Fitting a helical minibinder to an EthD domain

A surface rich in aromatic and aliphatic side chains poses a chemical problem: a binder must cover the nonpolar groups without crowding them or stranding nearby polar groups away from water. Here that surface belonged to an EthD domain-containing protein from Mycenaceae, where a helix lay beside strands and loops. All structures and binding effects were computed, and none was tested experimentally.

Target: MSHRTDRVRIVVLLKRKPTLSKEEFHKHWTETHGPLFSSLDVVKRNLLKYEQAHINDPVLQQIMQMIPGAPTADWDGMAIFEAESYAKVFEVFQSEEYSKVIIPDDEKFVDRANWQMLPFDLNTVVDK

Starting binder, 76 residues: SRKARREERVLRRSQRMLRRALRLFAAGDYEGSARVANRLAREIIAAGIDPPPPELDRVIGTLMVLQPNLARIAAQ

Backbone model:
Amino acid sequence: MSHRTDRVRIVVLLKRKPTLSKEEFHKHWTETHGPLFSSLDVVKRNLLKYEQAHINDPVLQQIMQMIPGAPTADWDGMAIFEAESYAKVFEVFQSEEYSKVIIPDDEKFVDRANWQMLPFDLNTVVDK
Amino acid sequence: SRKARREERVLRRSQRMLRRALRLFAAGDYEGSARVANRLAREIIAAGIDPPPPELDRVIGTLMVLQPNLARIAAQ
């Protein structure tokens, strides 16, 4: 069975800056960064979908408080992109708009030195 | 066609440069890897191939994984 090939998908795994609380990170991403990013002309042209997956801190905090030293993945969010090609996503990150407008905002709340990018494909196995 | 031959030349060069960047990474020459990866990024943008053929798009996807890894290493 083939994975879906009608578009490409990539996730950026994000960590918050150490100087921010988790709450401050999620608020900034939702209220400031998201609208700013979506306002770029290159984003409007090139992306078919942009979604923010906010790690559910209340759920994780309960686990970490109850089980000290629990081995957990330490991500705060995932920025999920869909486009016709990796080139379309790449163009966004390489653009002057991104460099001049978005990178300075990233530096307010994201630990850019430690983010990762993972291309992925979907295979829908159960669909209700 | 002239367009197809140009795209093939860009693809072959991009594949060579990506392989070079990956070999430098594997050898621990992260500064060299970054220089090649960054040059490749600029050349892909300058080439302006739209839509990219599938093989070139895979090179771009790989480069998108490689560049954050190199930036992280440089920040250590």
């Amino acid at each position: 069975m083939s994975h879906r090939t009608d578009r490409v998908r990539i996730v950026v795994l994000l960590k918050r800056k150490p100087t921010l609380s988790k709450e401050e990170f999620h608020k900034h991403w939702t209220e400031t960064h998201g609208p700013l990013f979506s306002s770029l002309d290159v984003v409007k042209r090139n992306l078919l979908k942009y979604e923010q997956a906010h790690i559910n801190d209340p759920v994780l905090q309960q686990i970490m408080q109850m089980i000290p030293g629990a081995p957990t993945a330490d991500w705060d969010g995932m920025a999920i992109f869909e486009a016709e090609s990796y080139a379309k996503v790449f163009e966004v990150f390489q653009s002057e708009e991104y460099s001049k407008v978005i990178i300075p905002d990233d530096e307010k709340f994201v630990d850019r030195a430690n983010w990762q990018m993972l291309p992925f494909d979907l295979n829908t196995v159960v669909d209700k | 066609s002239r367009k197809a031959r140009r795209e093939e030349r860009v693809l072959r060069r991009s594949q060579r440069m990506l392989r070079r960047a990956l070999r430098l990474f594997a050898a621990g020459d992260y500064e060299g890897s970054a220089r090649v990866a960054n040059r490749l990024a600029r050349e892909i943008i300058a080439a302006g191939i739209d839509p990219p053929p599938p093989e070139l798009d895979r090179v771009i996807g790989t480069l998108m994984v490689l560049q954050p890894n190199l930036a992280r290493i440089a920040a250590q």

Each design was compared with the baseline, the best binder so far. Mutations always refer to the binder.

The first design was p.Pro52Ile + p.Met64Val + p.Arg72Trp. Loop residue Pro52 touched target Ser85 and Ala87. In helix 3, Met64 reached target Ile10, Val89, Phe90, Phe93 and Met117, while Arg72 met target Ala113 and Asn114. The substitutions greatly reduced predicted affinity. Val64 lost target Val89 and Met117, the other two residues only grazed the surface, and binder Asp50 lost its salt bridge. Valine was probably too short, though all three mutations may have contributed.

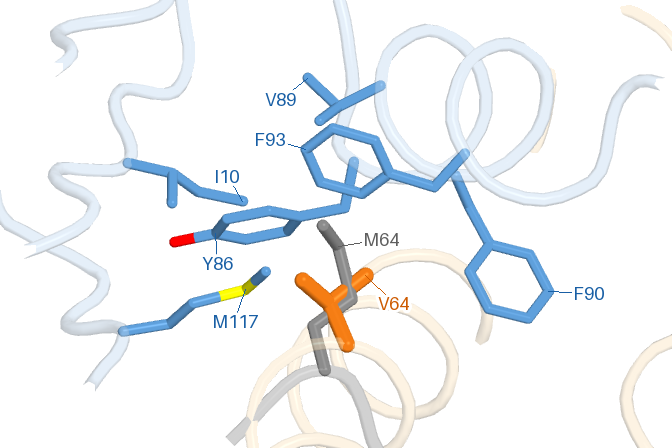
p.Met64Val beside target Ile10, Val89, Phe90 and Met117, with the old side chain gray, the new one orange and target residues blue. Here and below, any dashes link polar atoms that lie close in one sampled model; some don't hold up in repeat predictions, and the text doesn't count them.

In p.Ala41Leu + p.Asp57Phe + p.Met64Phe, Met64 changed along with Ala41, which faced target Phe90 from helix 2, and Asp57, which hydrogen-bonded from helix 3 to the backbone of target Tyr86 and Ala87. The call for predicted binding was sharply down. No reliable complex emerged, perhaps because of added bulk or lost hydrogen bonds.

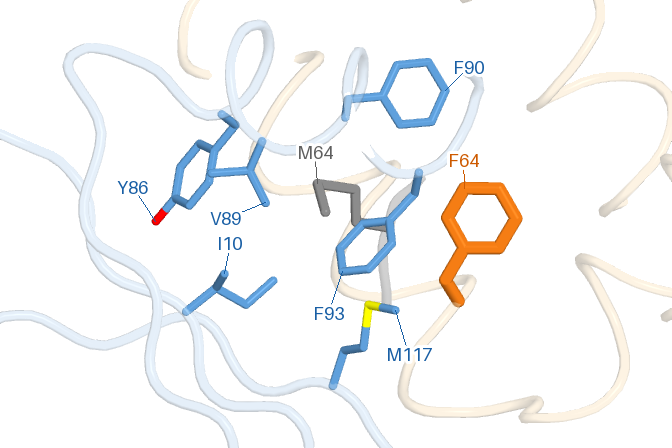
p.Met64Phe, overlaid on the baseline pose, near target Ile10, Phe90 and Phe93.

Ile60, in helix 3, rested against target Tyr86, Ala87 and Phe90. When p.Ile60Met was introduced, the modeled complex was far weaker. Its geometry became uncertain, suggesting that isoleucine's branched shape mattered beyond its hydrophobicity.

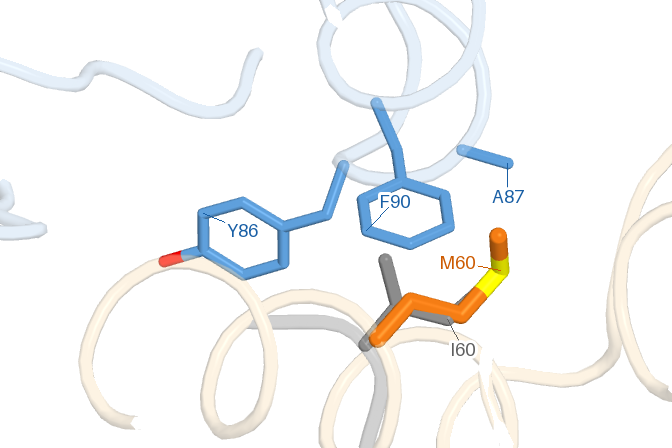
p.Ile60Met with target Tyr86, Ala87 and Phe90.

Next came p.Ile45Phe + p.Asp57Glu + p.Ala75Asp, altering the backbone-bonding Asp57, helix 2's Ile45 against target Phe90 and Gln94, and helix 3's Ala75, which brushed target Ala113. The computed verdict was strongly detrimental. No dependable placement was found. Glutamate's extra carbon may have misplaced the carboxylate, but its effect was not isolated.

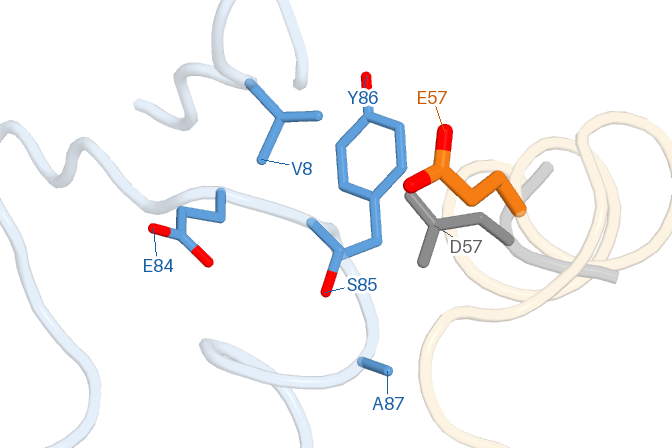
p.Asp57Glu near target Ser85, Tyr86 and Ala87.

The design p.Asp50Glu + p.Ile60Phe + p.Gly61Arg changed Ile60, its neighbor Gly61, which grazed target Tyr86, and the loop's Asp50, salt-bridged to target Lys88. Predicted affinity turned out much lower. The binding mode was unresolved; two large adjacent side chains plausibly crowded the interface.

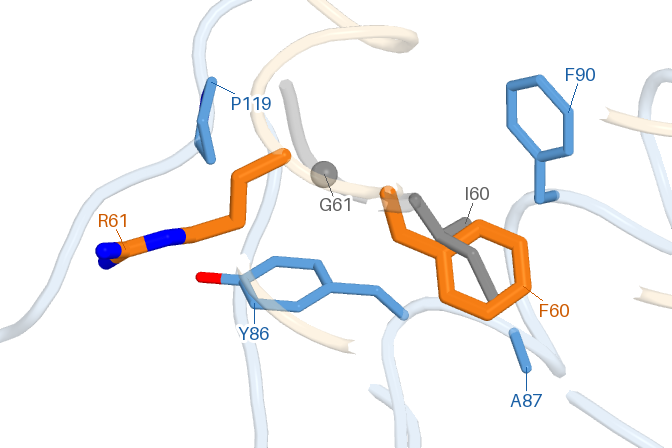
p.Ile60Phe + p.Gly61Arg near target Tyr86, Ala87, Phe90 and Pro119.

In p.Ala27Arg + p.Asn38Asp + p.Met64Leu, the first two positions, in helices 1 and 2, had no lasting target partners, whereas Met64 lay in the hydrophobic cluster. The substitutions were roughly neutral for predicted affinity, and the baseline stayed. Arg27 and Asp38 remained unengaged. Leu64 kept methionine's partners, apparently supplying enough nonpolar reach.

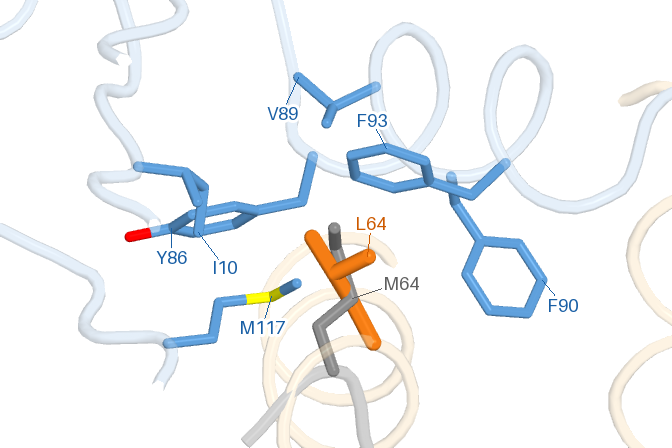
p.Met64Leu among target Ile10, Val89, Phe90, Phe93 and Met117.

The mutation p.Pro53Ser replaced a loop residue without persistent target contacts. Here the call for predicted binding was up, and this design became the baseline. Ser53 also stayed clear, while binder Ile44 now touched target Phe90. A more flexible loop may have let the helices settle, but the contacts did not establish why it helped.

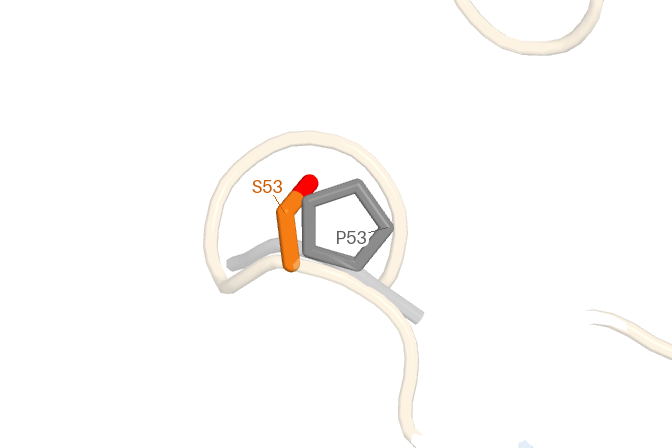
p.Pro53Ser, with no target residue close enough to draw.

On this background, p.Ala41Phe + p.Gly61Met + p.Gln67Val changed the small residues facing target Phe90 and Tyr86, plus helix 3's Gln67, hydrogen-bonded to target Gln94. With these introduced, the modeled complex was much weaker. Phe41 retained target Phe90, and Met61 reached target Ile10, Tyr86, Met117 and Pro119, but Val67 and binder Ile44 disengaged. The new bulk may have wedged the surfaces apart despite adding contacts.

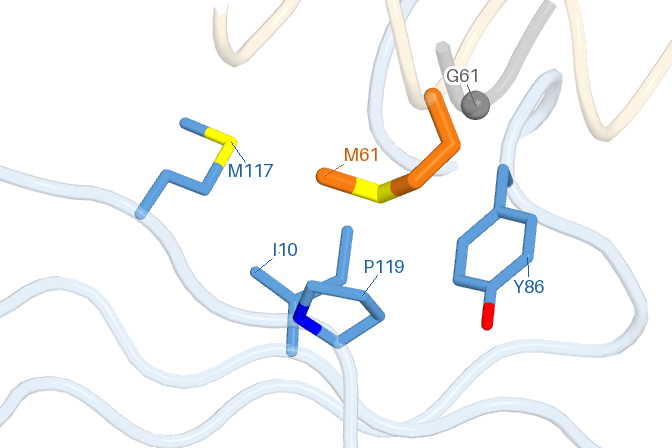
p.Gly61Met beside target Ile10, Tyr86, Met117 and Pro119.

Leu63, in helix 3, leaned on target Phe90 before p.Leu63Glu. The computed verdict was essentially inconsequential, leaving the baseline in place. Glu63 kept the contact, perhaps using its methylene groups while its charge faced water.

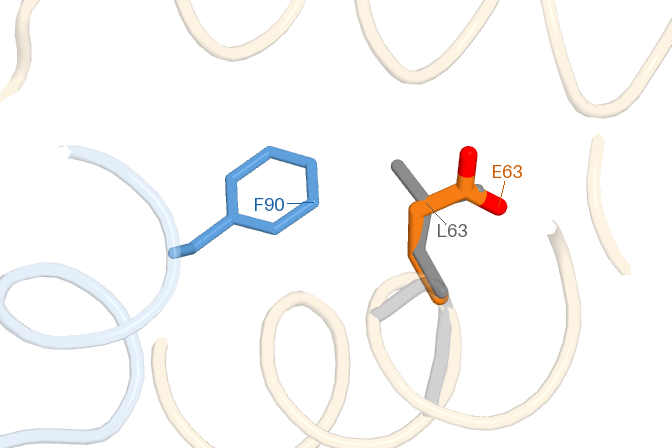
p.Leu63Glu beside target Phe90.

The design p.Asp50Glu + p.Met64Leu + p.Gln67Asn altered the salt bridge to target Lys88, the hydrogen bond to target Gln94, and Met64, which now also touched target Tyr86. Predicted affinity turned out far lower. Glu50 preserved the bridge, but Leu64 missed target Tyr86, Asn67 lost its bond, and binder Ile44 left target Phe90. Small losses may have accumulated, since leucine had been tolerated earlier.

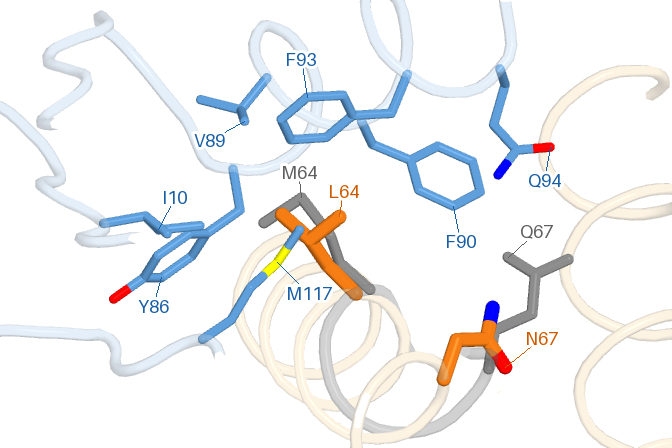
p.Met64Leu + p.Gln67Asn near target Tyr86, Phe90, Phe93 and Gln94.

In p.Ile45Leu + p.Asp50Val + p.Ile60Val, both isoleucines flanking target Phe90 changed, along with the partner of target Lys88. The substitutions severely reduced predicted affinity. Leu45 and Val60 kept their partners, but the salt bridge and binder Ile44's contact vanished. Lost charge pairing and looser packing were both plausible causes.

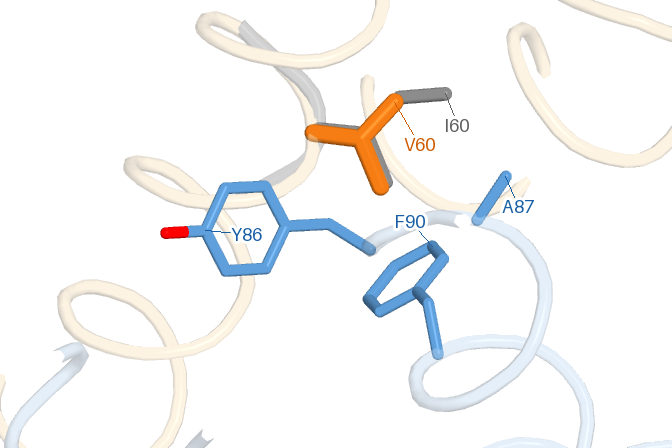
p.Ile60Val with target Tyr86, Ala87 and Phe90.

Val65, in helix 3, touched target Met117 and Pro119. For p.Val65Pro, the call on predicted binding was steeply down. Pro65 kept only target Met117. Binder Gln67 gained contacts, but Ile44 and Ile45 lost theirs. Proline lacks a backbone amide hydrogen and probably distorted the helix.

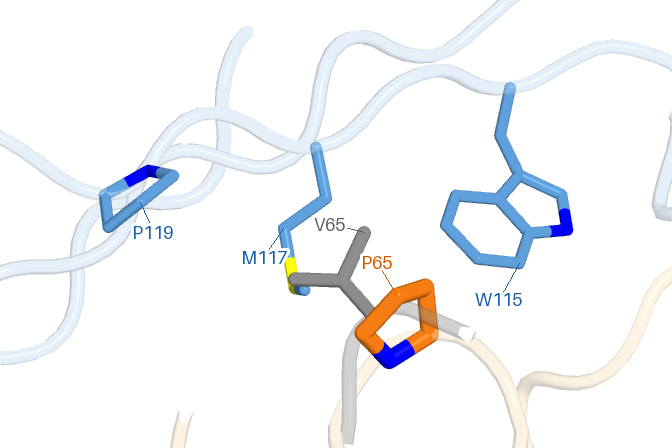
p.Val65Pro near target Trp115, Met117 and Pro119.

The design p.Ile45Glu + p.Asp50Lys + p.Ile60His again changed the residues meeting target Phe90 and Lys88. With these introduced, the modeled complex was far weaker. It had no trustworthy arrangement. Polar groups on a nonpolar patch and two facing lysines would both be expected to hurt.

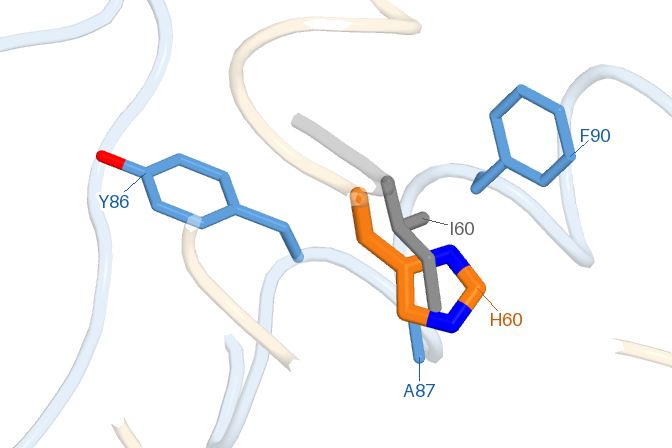
p.Ile60His with target Tyr86, Ala87 and Phe90.

The mutation p.Ala41Trp replaced the methyl group facing target Phe90. The computed verdict was heavily detrimental. Trp41 reached target Phe90, Glu91 and Gln94, while binder Ile44 and Ile45 lost contact. The indole likely propped helix 2 away, consistent with the other designs that enlarged this position.

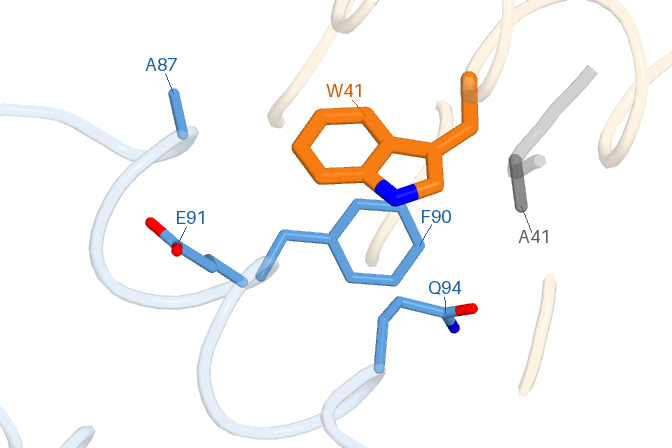
p.Ala41Trp beside target Ala87, Phe90, Glu91 and Gln94.

With p.Leu63His, another contact to target Phe90 changed. Predicted affinity turned out lower. His63 still touched that ring, but binder Ile60 lost target Tyr86. Because glutamate had been tolerated, the rigid imidazole's shape seemed a likelier cause than polarity.

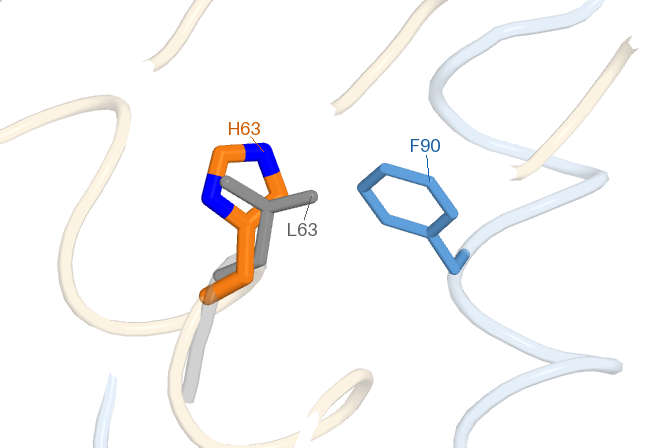
p.Leu63His beside target Phe90.

In p.Ala41Leu + p.Asp57Ile + p.Ile60Trp, two residues contacting target Phe90 changed together with the backbone-bonding aspartate. The substitutions greatly reduced predicted affinity. No convincing complex formed in the model, plausibly through crowding and lost hydrogen bonds together.

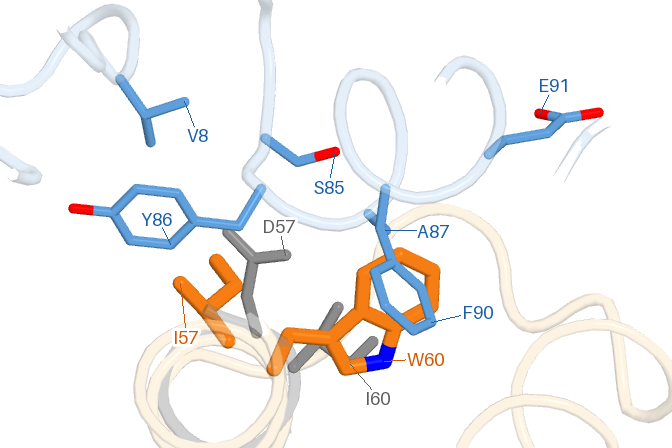
p.Asp57Ile + p.Ile60Trp, overlaid on the baseline pose, near target Ser85, Tyr86, Ala87 and Phe90.

The mutation p.Asp57Tyr singled out the residue that touched target Ser85 and bonded to the backbone of target Tyr86 and Ala87. The call for predicted binding was sharply down. The binder could not be placed reliably. Aspartate probably capped the exposed amides at the start of the target helix, a job for which all its replacements were too long or too nonpolar.

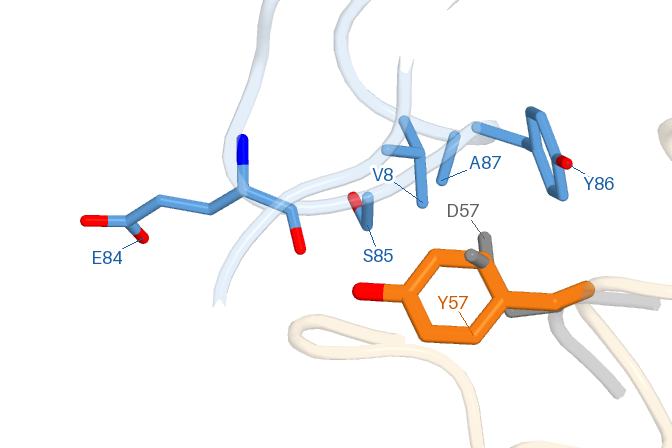
p.Asp57Tyr, overlaid on the baseline pose, near target Ser85, Tyr86 and Ala87.

The design p.Val65Ile + p.Gln67Met + p.Pro68Phe changed three helix 3 residues. Val65 met target Met117 and Pro119, Gln67 bonded to target Gln94, and Pro68 had no stable partner in this baseline. With these introduced, the modeled complex was much tighter, and it became the baseline. Ile65 kept valine's partners, Met67 joined target Phe90, and Phe68 reached target Val12, Trp115 and Met117. Binder Arg72 gained target Trp115, and Ala75 settled against target Arg112 and Ala113. These gains apparently outweighed the lost hydrogen bond and the contacts lost by binder Ile44 and Ile45. Covering more nonpolar surface and removing a helical proline probably helped, although no mutation was isolated.

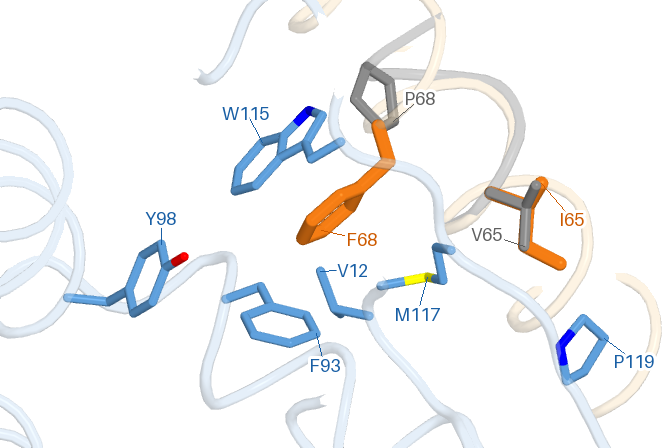
p.Pro68Phe + p.Val65Ile near target Val12, Trp115, Met117 and Pro119.

That design was the overall best, with a confidently modeled interface and far better predicted binding than the start. It carried p.Pro53Ser + p.Val65Ile + p.Gln67Met + p.Pro68Phe.

Final binder: SRKARREERVLRRSQRMLRRALRLFAAGDYEGSARVANRLAREIIAAGIDPPSPELDRVIGTLMILMFNLARIAAQ

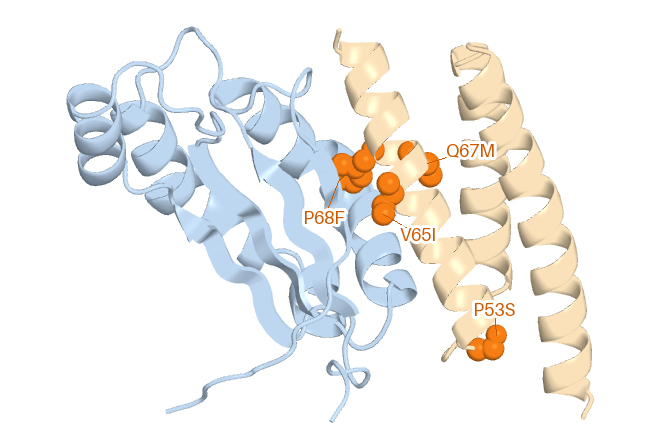
The final complex, with the target pale blue, the binder pale orange and side chains differing from the start as orange spheres.

The predictions favored a binder anchored by Asp57 at the target's Tyr86 and Ala87 backbone, with branched Ile60 beside target Phe90 and a long nonpolar residue, such as methionine, at binder position 64. They favored extending that hydrophobic face with Ile65, Met67 and Phe68 as a set, reaching target Val12 and Trp115, and placing serine in the loop at 53. The best design also kept binder Ile45 on target Phe90 and Asp50 paired with target Lys88, though neither was tested alone. Binder position 63 accepted leucine or glutamate better than histidine. The models disfavored bulk at binder position 41 and possibly 61, every replacement tried at 57 and 60, and proline at 65. Extra contacts did not pay when they came with a poorer fit around target Phe90.